Side-chain requirements of a minibinder for a Methylophaga DUF2383 protein

A helical protein surface that mixes aliphatic side chains with amides and charged groups poses a problem of compensation. A binder must cover the hydrocarbon while making up for any water it strips from the polar groups nearby. The DUF2383 domain-containing protein of Methylophaga presents such a surface to a 64-residue minibinder, which meets it with its third and fourth helices.

Target sequence: MNDNDFRNIDVMNSENVISKLGDLVALEFNAIETYEAAIERLENLDYRAKMTEFLGEHERHLMQLCDAIIQEGGTPPEGANYKQFLTKGPVVIAGIGGDKAILHAMLLNESLTNKLYESANEEIFPGYIQLMLKQALGDVRHHRVWIESAIEQH

Starting binder: DELAEILDNEENLEGMSVEELEKLMDRALELAEENPGDPDARSAFQKFQRIVFRILRKFFKKKK

Predicted structure:
Amino acid sequence: MNDNDFRNIDVMNSENVISKLGDLVALEFNAIETYEAAIERLENLDYRAKMTEFLGEHERHLMQLCDAIIQEGGTPPEGANYKQFLTKGPVVIAGIGGDKAILHAMLLNESLTNKLYESANEEIFPGYIQLMLKQALGDVRHHRVWIESAIEQH
Amino acid sequence: DELAEILDNEENLEGMSVEELEKLMDRALELAEENPGDPDARSAFQKFQRIVFRILRKFFKKKK
Repeated sequence: MNDNDFRNIDVMNSENVISKLGDLVALEFNAIETYEAAIERLENLDYRAKMTEFLGEHERHLMQLCDAIIQEGGTPPEGANYKQFLTKGPVVIAGIGGDKAILHAMLLNESLTNKLYESANEEIFPGYIQLMLKQALGDVRHHRVWIESAIEQH
Repeated sequence: DELAEILDNEENLEGMSVEELEKLMDRALELAEENPGDPDARSAFQKFQRIVFRILRKFFKKKK
């Protein structure tokens, strides 16, 4: 028995890991853009504060995904640039549809994140990545639940 | 095939509720998971995702 026999576990190879994590990086970039747009337009201060908290969690997910891609020998998609602007000038406060319509748009955003992280958690990743993806799934499930509750109470 | 027809026209998705889009998303993911080596199944899901975020960008760019 040699050490190479113990490496033959049911874990995706690095190429597949990098590809799957890259899909999540692209998702997180889009989700972050959507959160920034919502925060600029929400009138309710509690909603803005909560969306800002969730934005920070998505930004952490993005950094962790990019770090994992690098550790697996890949290059993160476009998102390695920390200085891409997404700032807008003066924000027009959403009048038509209001905060409830914005919350529905954010629910669509988090439905997509939930499905992708759920799918990713059904795969067998290296242990440190699997733990990272499990924690990220917990975060986006919380986001979805909170947004659903806010829509009902609004 | 039905998924591909729906995705050929972004307007088909613009009228859908979040719940309807979620069900369509489940179908797209299911197809990709059932055919892991099929680039067409993976491409369909990626196209679905791009359209959804395009819809979200349009929503936030609306004028009052």

Nothing here is measured in the laboratory: all structures and outcomes are computed predictions. Each mutant is compared with the reference, the best design so far, which is initially the starting binder.

The first mutant has tyrosine in place of Met25, which lies against target Ser111, Leu112 and Lys115, and tryptophan in place of Arg42, which bonds to target Ser19 and Asp23. The result is a large loss of predicted affinity. No reliable pose emerges, perhaps because one of the rings is too bulky.

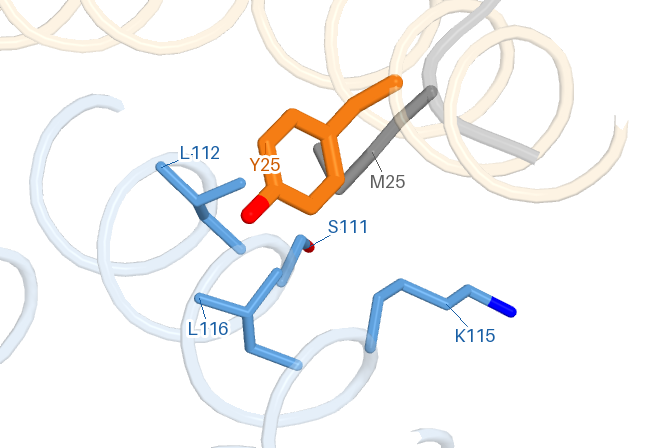
Tyrosine in place of Met25, overlaid on the reference pose near target Ser111, Leu112 and Lys115, with the old side chain gray, the new orange and target residues blue. In every panel, a dashed line is a polar contact in that particular model; some don't hold up in repeat predictions, and the text doesn't count them.

The next mutant puts aspartate in place of Val18, tyrosine in place of Phe53 and phenylalanine in place of Leu56. On the target, Val18 touches Leu107 and Leu108; Phe53 touches Leu27, Asn30 and Leu112; and Leu56 touches Ala105, Leu108 and Asn109. Checked in silico, this looks like a severe downgrade. The binder cannot be placed with confidence; a charge beside leucines or crowding at position 56 may be responsible.

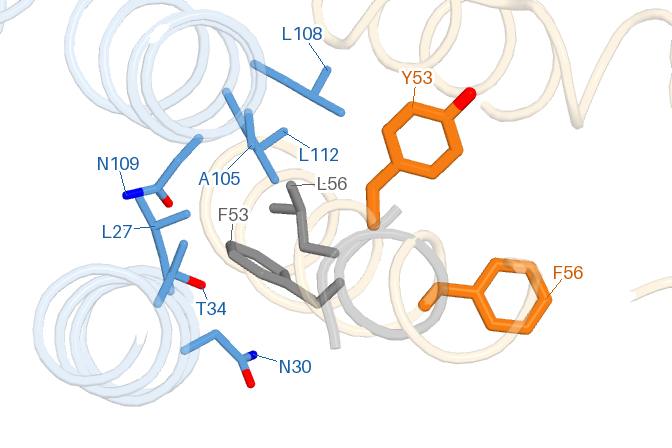
Phenylalanine in place of Leu56 and tyrosine in place of Phe53, overlaid on the reference pose near target Asn30, Leu108 and Asn109.

Aspartate in place of Glu22 comes with tryptophan in place of Phe45. The glutamate meets target Ser111 and pairs with Arg144, while the phenylalanine rests on target Leu116. These substitutions make for a far worse predicted binder. No dependable complex forms, so shortened reach and excess bulk both remain possible causes.

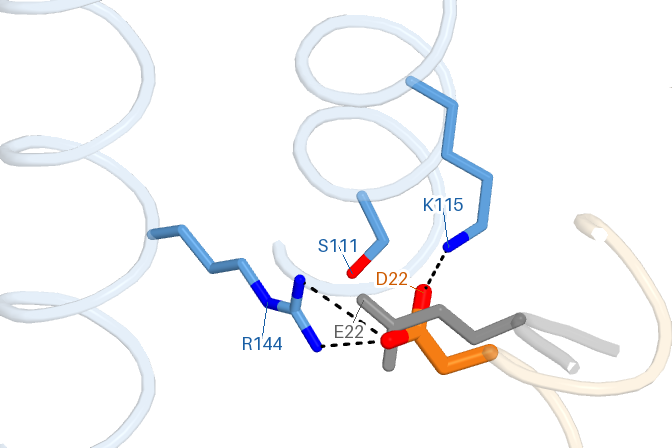
Aspartate in place of Glu22, with target Ser111, Lys115 and Arg144.

Another mutant has tryptophan in place of that same Glu22 and glutamine in place of Phe60, whose ring sits among target Thr34, Ala37, Ala38, Arg41, Ile102, Ala105 and Met106. The modelled interaction suffers greatly. The pose is unresolved, and an amide plausibly fills this largely nonpolar pocket poorly, although neither substitution is tested alone.

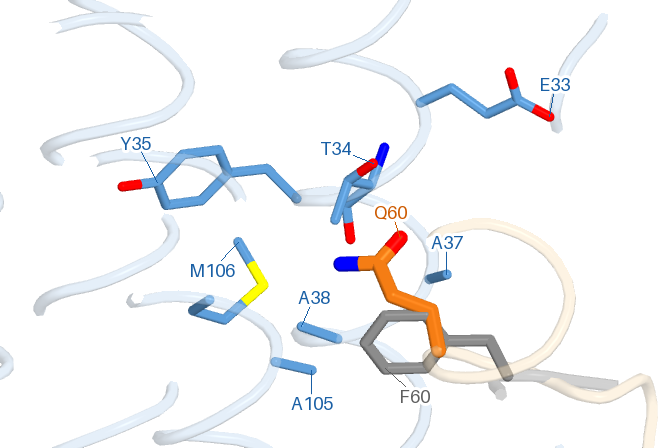
Glutamine in place of Phe60, overlaid on the reference pose near target Thr34, Ala37 and Ala105.

Lysine in place of Gln46, which grazes target Asp23, is paired with isoleucine in place of Lys63, which has no stable partner. Predicted affinity rises, and this mutant becomes the reference. Lys46 forms a salt bridge with Asp23, and Ile63 lies against target Arg41 and Ile102. Either added contact could help secure the fourth helix.

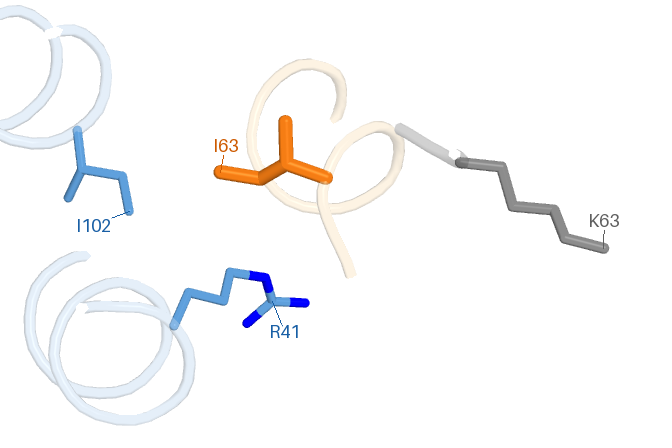
Isoleucine in place of Lys63 near target Arg41 and Ile102, with the old binder overlaid on the new pose.

Next come leucine in place of Phe45, isoleucine in place of Gln49 and tyrosine in place of Phe53. Phe45 covers target Leu116, Gln49 brushes target Ala26, Leu27 and Leu116, and Phe53 meets target Leu27, Asn30 and Leu112. In silico this looks like an upgrade, and all three are carried forward. Ile49 takes over Leu116 as Leu45 recedes, while Tyr53 keeps the ring's contacts and hydrogen-bonds to target Asn109. Binder Met25 also shifts from target Ser111 toward Leu116. Tyrosine seems suited to this mixed patch, suggesting that its earlier failure arose from the accompanying substitutions.

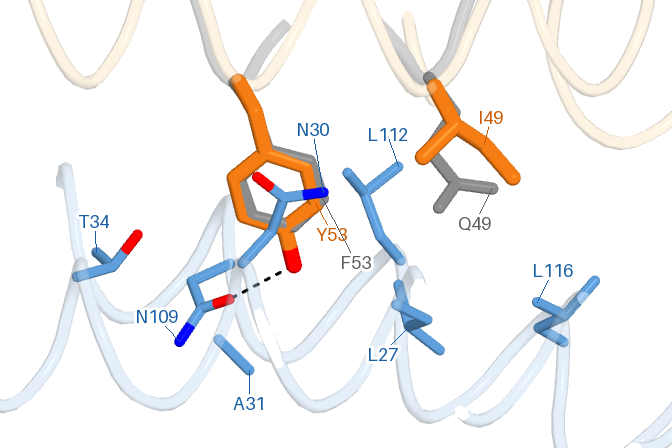
Tyrosine in place of Phe53 and isoleucine in place of Gln49, with target Leu27, Asn109 and Leu116.

The following mutant combines glutamine in place of Leu29, tyrosine in place of Phe48, phenylalanine in place of Leu56 and histidine in place of Phe59. The original residues respectively touch target Lys115 and Ser119; Leu112, lightly; Ala105, Leu108 and Asn109; and Ala101, Ile102 and Ala105. The combination makes for a much worse predicted binder. With no trustworthy pose, added polarity cannot be distinguished from crowding as the cause.

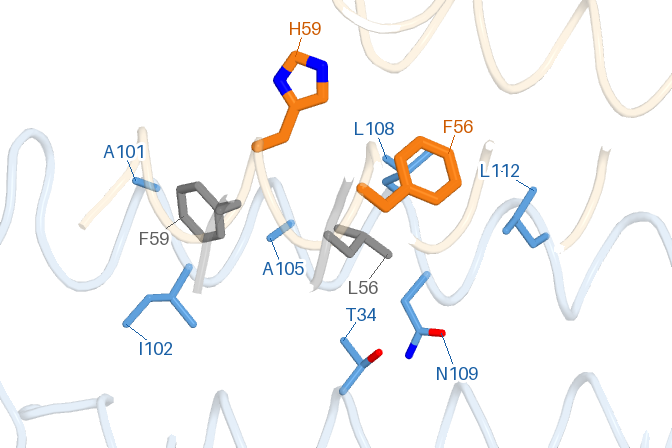
Phenylalanine in place of Leu56 and histidine in place of Phe59, overlaid on the reference pose near target Ile102, Ala105 and Leu108.

Glutamine in place of Glu22 accompanies valine in place of Leu29. Here Glu22 engages target Ser111, Lys115 and Arg144, and Leu29 reaches target Lys115 and Ser119. The computed interaction suffers badly. Gln22 keeps the hydrogen bond to Ser111 but loses the salt bridge to Arg144, Val29 only skims the surface, and binder Val18, Met25 and Asp26 lose packing. Lost charge and shorter reach may together loosen the third helix.

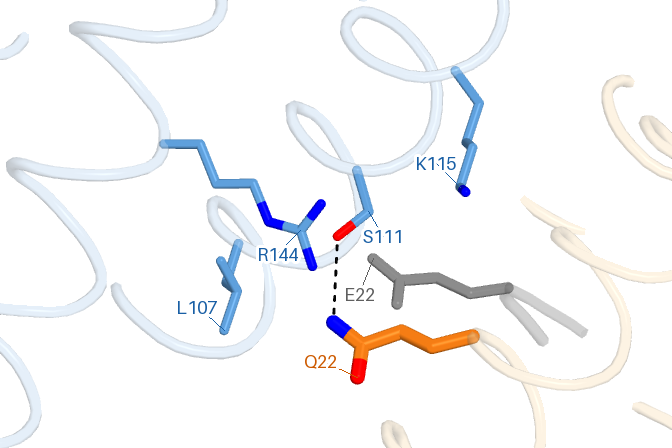
Glutamine in place of Glu22, with target Ser111, Lys115 and Arg144.

Lysine in place of Glu33 alters a binder acid close to target Glu122, while glutamine in place of Lys64 alters a residue that touches target Ile93 and bonds to its backbone. The mutant gains predicted affinity and becomes the reference. Lys33 pairs with Glu122, and Gln64 leans on target Arg41. Turning repulsion into attraction is a likely contributor, though its share is not isolated.

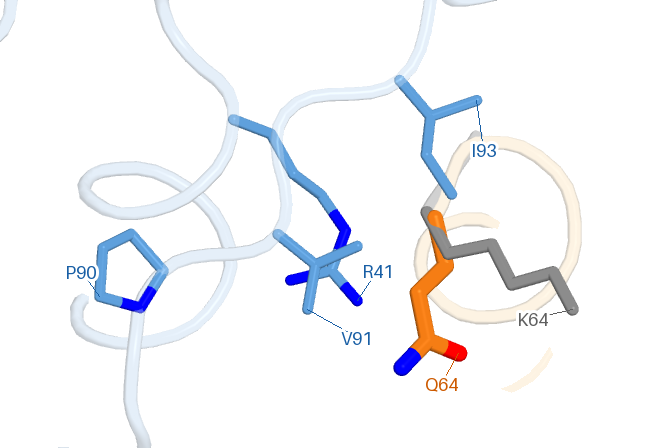
Glutamine in place of Lys64, with target Arg41 and Ile93.

The next mutant has valine in place of both Leu24 and Ala32, neither in steady contact, alanine in place of Met25 and isoleucine in place of Leu29. Met25 spans target Leu112, Lys115 and Leu116, whereas Leu29 now touches only Lys115. Computation suggests an upgrade, and all four enter the reference. Ala25 retains only Lys115, while Ile29 reaches both Lys115 and Leu116. These contacts do not clearly explain the gain.

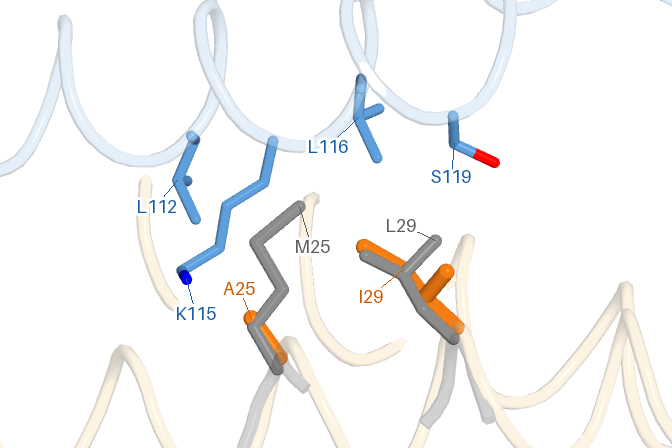
Alanine in place of Met25 and isoleucine in place of Leu29, with target Leu112, Lys115 and Leu116.

Tyrosine in place of Leu21, a neighbour of target Leu108, comes with glutamate in place of Asp40, which has no lasting contact. The pair makes for an essentially unchanged predicted binder, and the reference stands. Tyr21 still covers Leu108, suggesting room for a ring. Binder Val18 gains target Leu107 as Ala25 loses target Lys115.

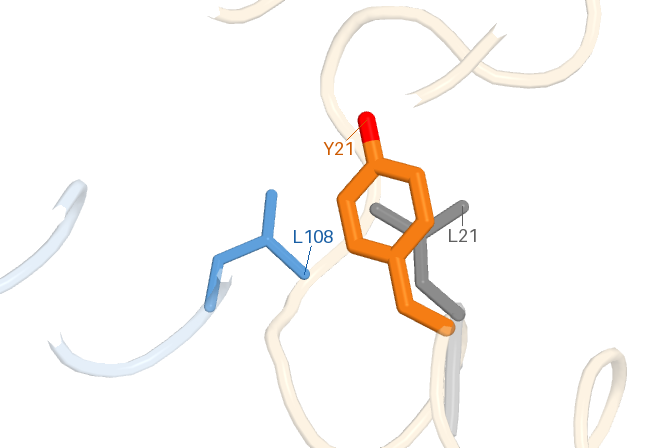
Tyrosine in place of Leu21, with target Leu108.

Leucine in place of both Ala25 and Ile29 is combined with arginine in place of Glu30 and glutamate in place of Arg42. Ala25 and Ile29 share target Lys115, Ile29 also meets Leu116, Glu30 has no steady partner, and Arg42 bonds to target Ser19 and Asp23. The modelled interaction is largely unaffected, and nothing is retained. Glu42 disengages, but Leu25 spans target Leu112, Lys115 and Leu116, and Leu29 meets Lys115 and Ser119. Extra packing may offset the lost polar bonds.

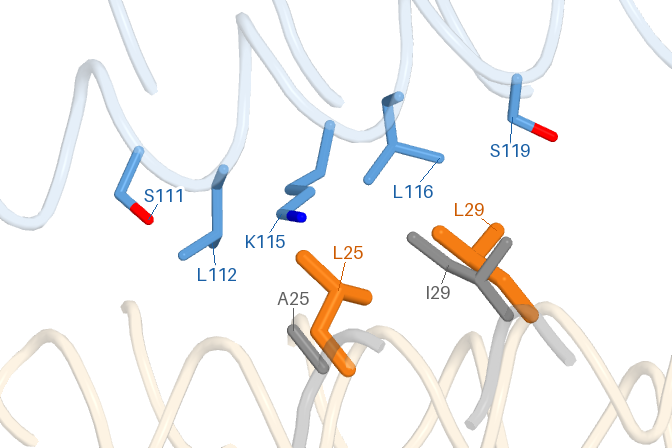
Leucine in place of Ala25 and Ile29, with target Leu112, Lys115, Leu116 and Ser119.

Glutamine in place of Ile29 and phenylalanine in place of Ile63 change the residues covering target Lys115 and Leu116, and target Arg41 and Ile102, respectively. Predicted affinity falls steeply. No convincing pose remains, as with the earlier Gln29 mutant, which hints that position 29 needs hydrocarbon, although the ring at 63 could also interfere.

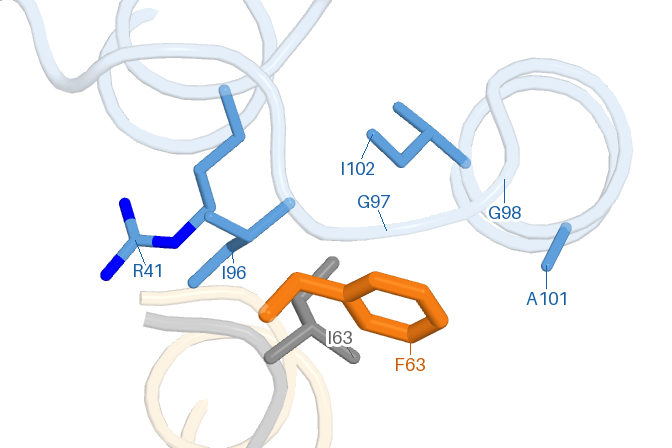
Phenylalanine in place of Ile63, overlaid on the reference pose near target Arg41, Ile96 and Ile102.

Glutamate in place of Arg42 returns with serine in place of Asp1, lysine in place of Asp8 and phenylalanine in place of Leu13. Only Arg42 steadily engages the target, at Ser19 and Asp23. In silico this looks like a downgrade. None of the new residues holds a contact, so the arginine's bonds are probably lost without compensation, though the other substitutions may matter.

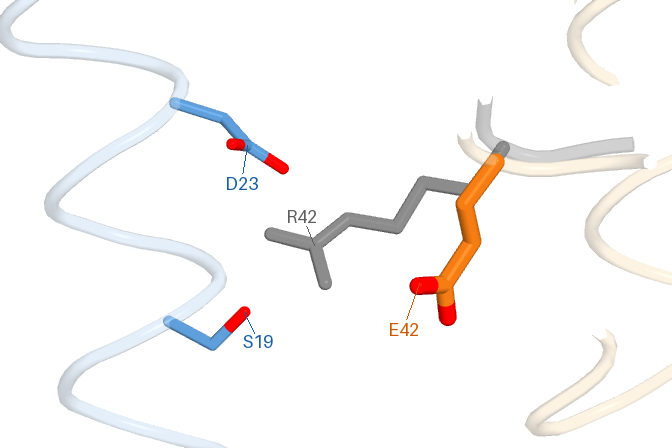
Glutamate in place of Arg42, with target Ser19 and Asp23.

Another mutant carries glycine in place of Asp26, lysine in place of Arg42, tyrosine in place of Phe48 and tryptophan in place of Phe59. Asp26 and Arg42 form salt bridges to target Lys115 and Asp23, respectively; Phe48 grazes target Leu112; and Phe59 covers target Ala101, Ile102 and Ala105. The set makes for a far poorer predicted binder. Gly26 and Lys42 both disengage, Tyr48 settles on Leu112, Trp59 loses Ala101, and binder Glu22 leaves target Ser111. The lost polar contacts seem to outweigh any new packing.

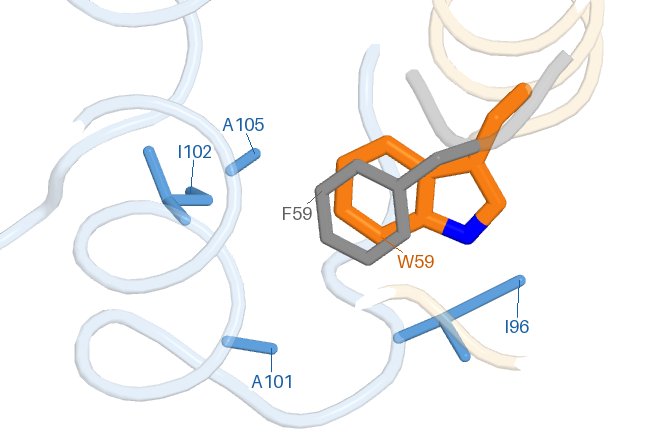
Tryptophan in place of Phe59, with target Ala101, Ile102 and Ala105.

Tyrosine in place of Lys46 and histidine in place of Tyr53 change the partners of target Asp23 and of target Leu27, Asn30, Asn109 and Leu112, respectively. The predicted interaction suffers severely. Tyr46 cannot keep the salt bridge, and His53 contacts only Asn30, to which it hydrogen-bonds. The smaller, more polar ring probably fails to span the patch, though the lost charge may count as much.

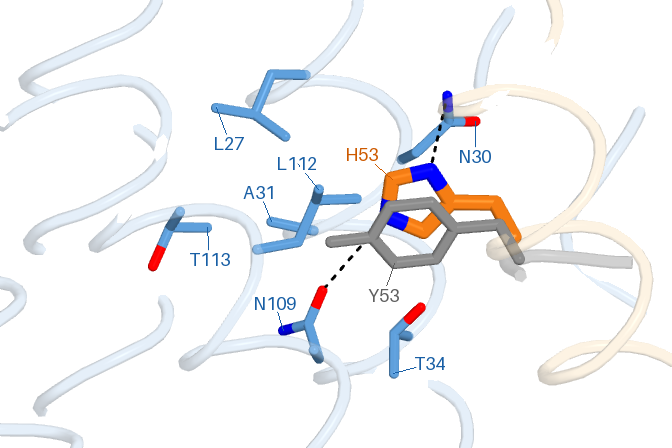
Histidine in place of Tyr53, with target Leu27, Asn30, Asn109 and Leu112.

Phenylalanine in place of Leu56, which rests on target Ala105, Leu108 and Asn109, is joined by glutamate in place of Phe60, which fills the pocket around target Ala37 and Ile102. The loss of predicted affinity is large, and no credible pose is found. Burying a carboxylate is probably costly. Every Phe56 mutant also fares badly, though always alongside other substitutions.

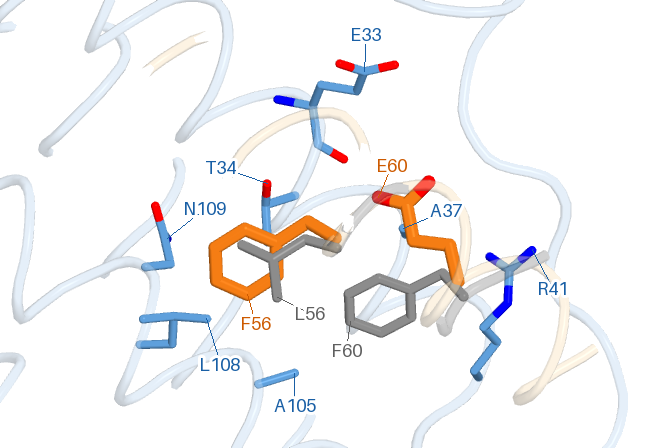
Glutamate in place of Phe60 and phenylalanine in place of Leu56, overlaid on the reference pose near target Ala37, Ala105 and Leu108.

The best design overall is the reference that acquires Val24, Ala25, Ile29 and Val32 on top of Lys33, Leu45, Lys46, Ile49, Tyr53, Ile63 and Gln64. Its interface is confidently modelled, and it is predicted to bind far better than the starting binder.

Final sequence: DELAEILDNEENLEGMSVEELEKVADRAIELVKENPGDPDARSALKKFIRIVYRILRKFFKKIQ

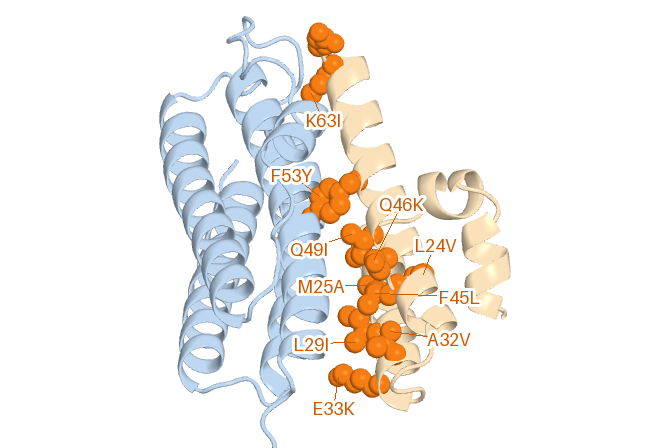
The final complex, with the target pale blue, the binder pale orange and side chains that differ from the start as orange spheres.

The predictions favor a largely hydrophobic stripe along the binder's fourth helix. Aliphatic residues at 49, 52 and 56 cover target Leu108, Leu112 and Leu116, and tyrosine at 53 combines packing with a bond to target Asn109. Phenylalanines at 59 and 60 and isoleucine at 63 gather around target Ile102. On the third helix, position 29 suits isoleucine or leucine, while 21 and 25 allow some variation in size.

Around this stripe, the predictions favor matched polar partners: binder Glu22 for target Ser111, Asp26 for target Lys115, Lys33 for target Glu122, and Arg42 and Lys46 for target Asp23. They disfavor polar residues at 29, 59 or 60, a ring at 56, histidine at 53 and replacement of Glu22, with the caution that each of these preferences is inferred from substitutions made in combination.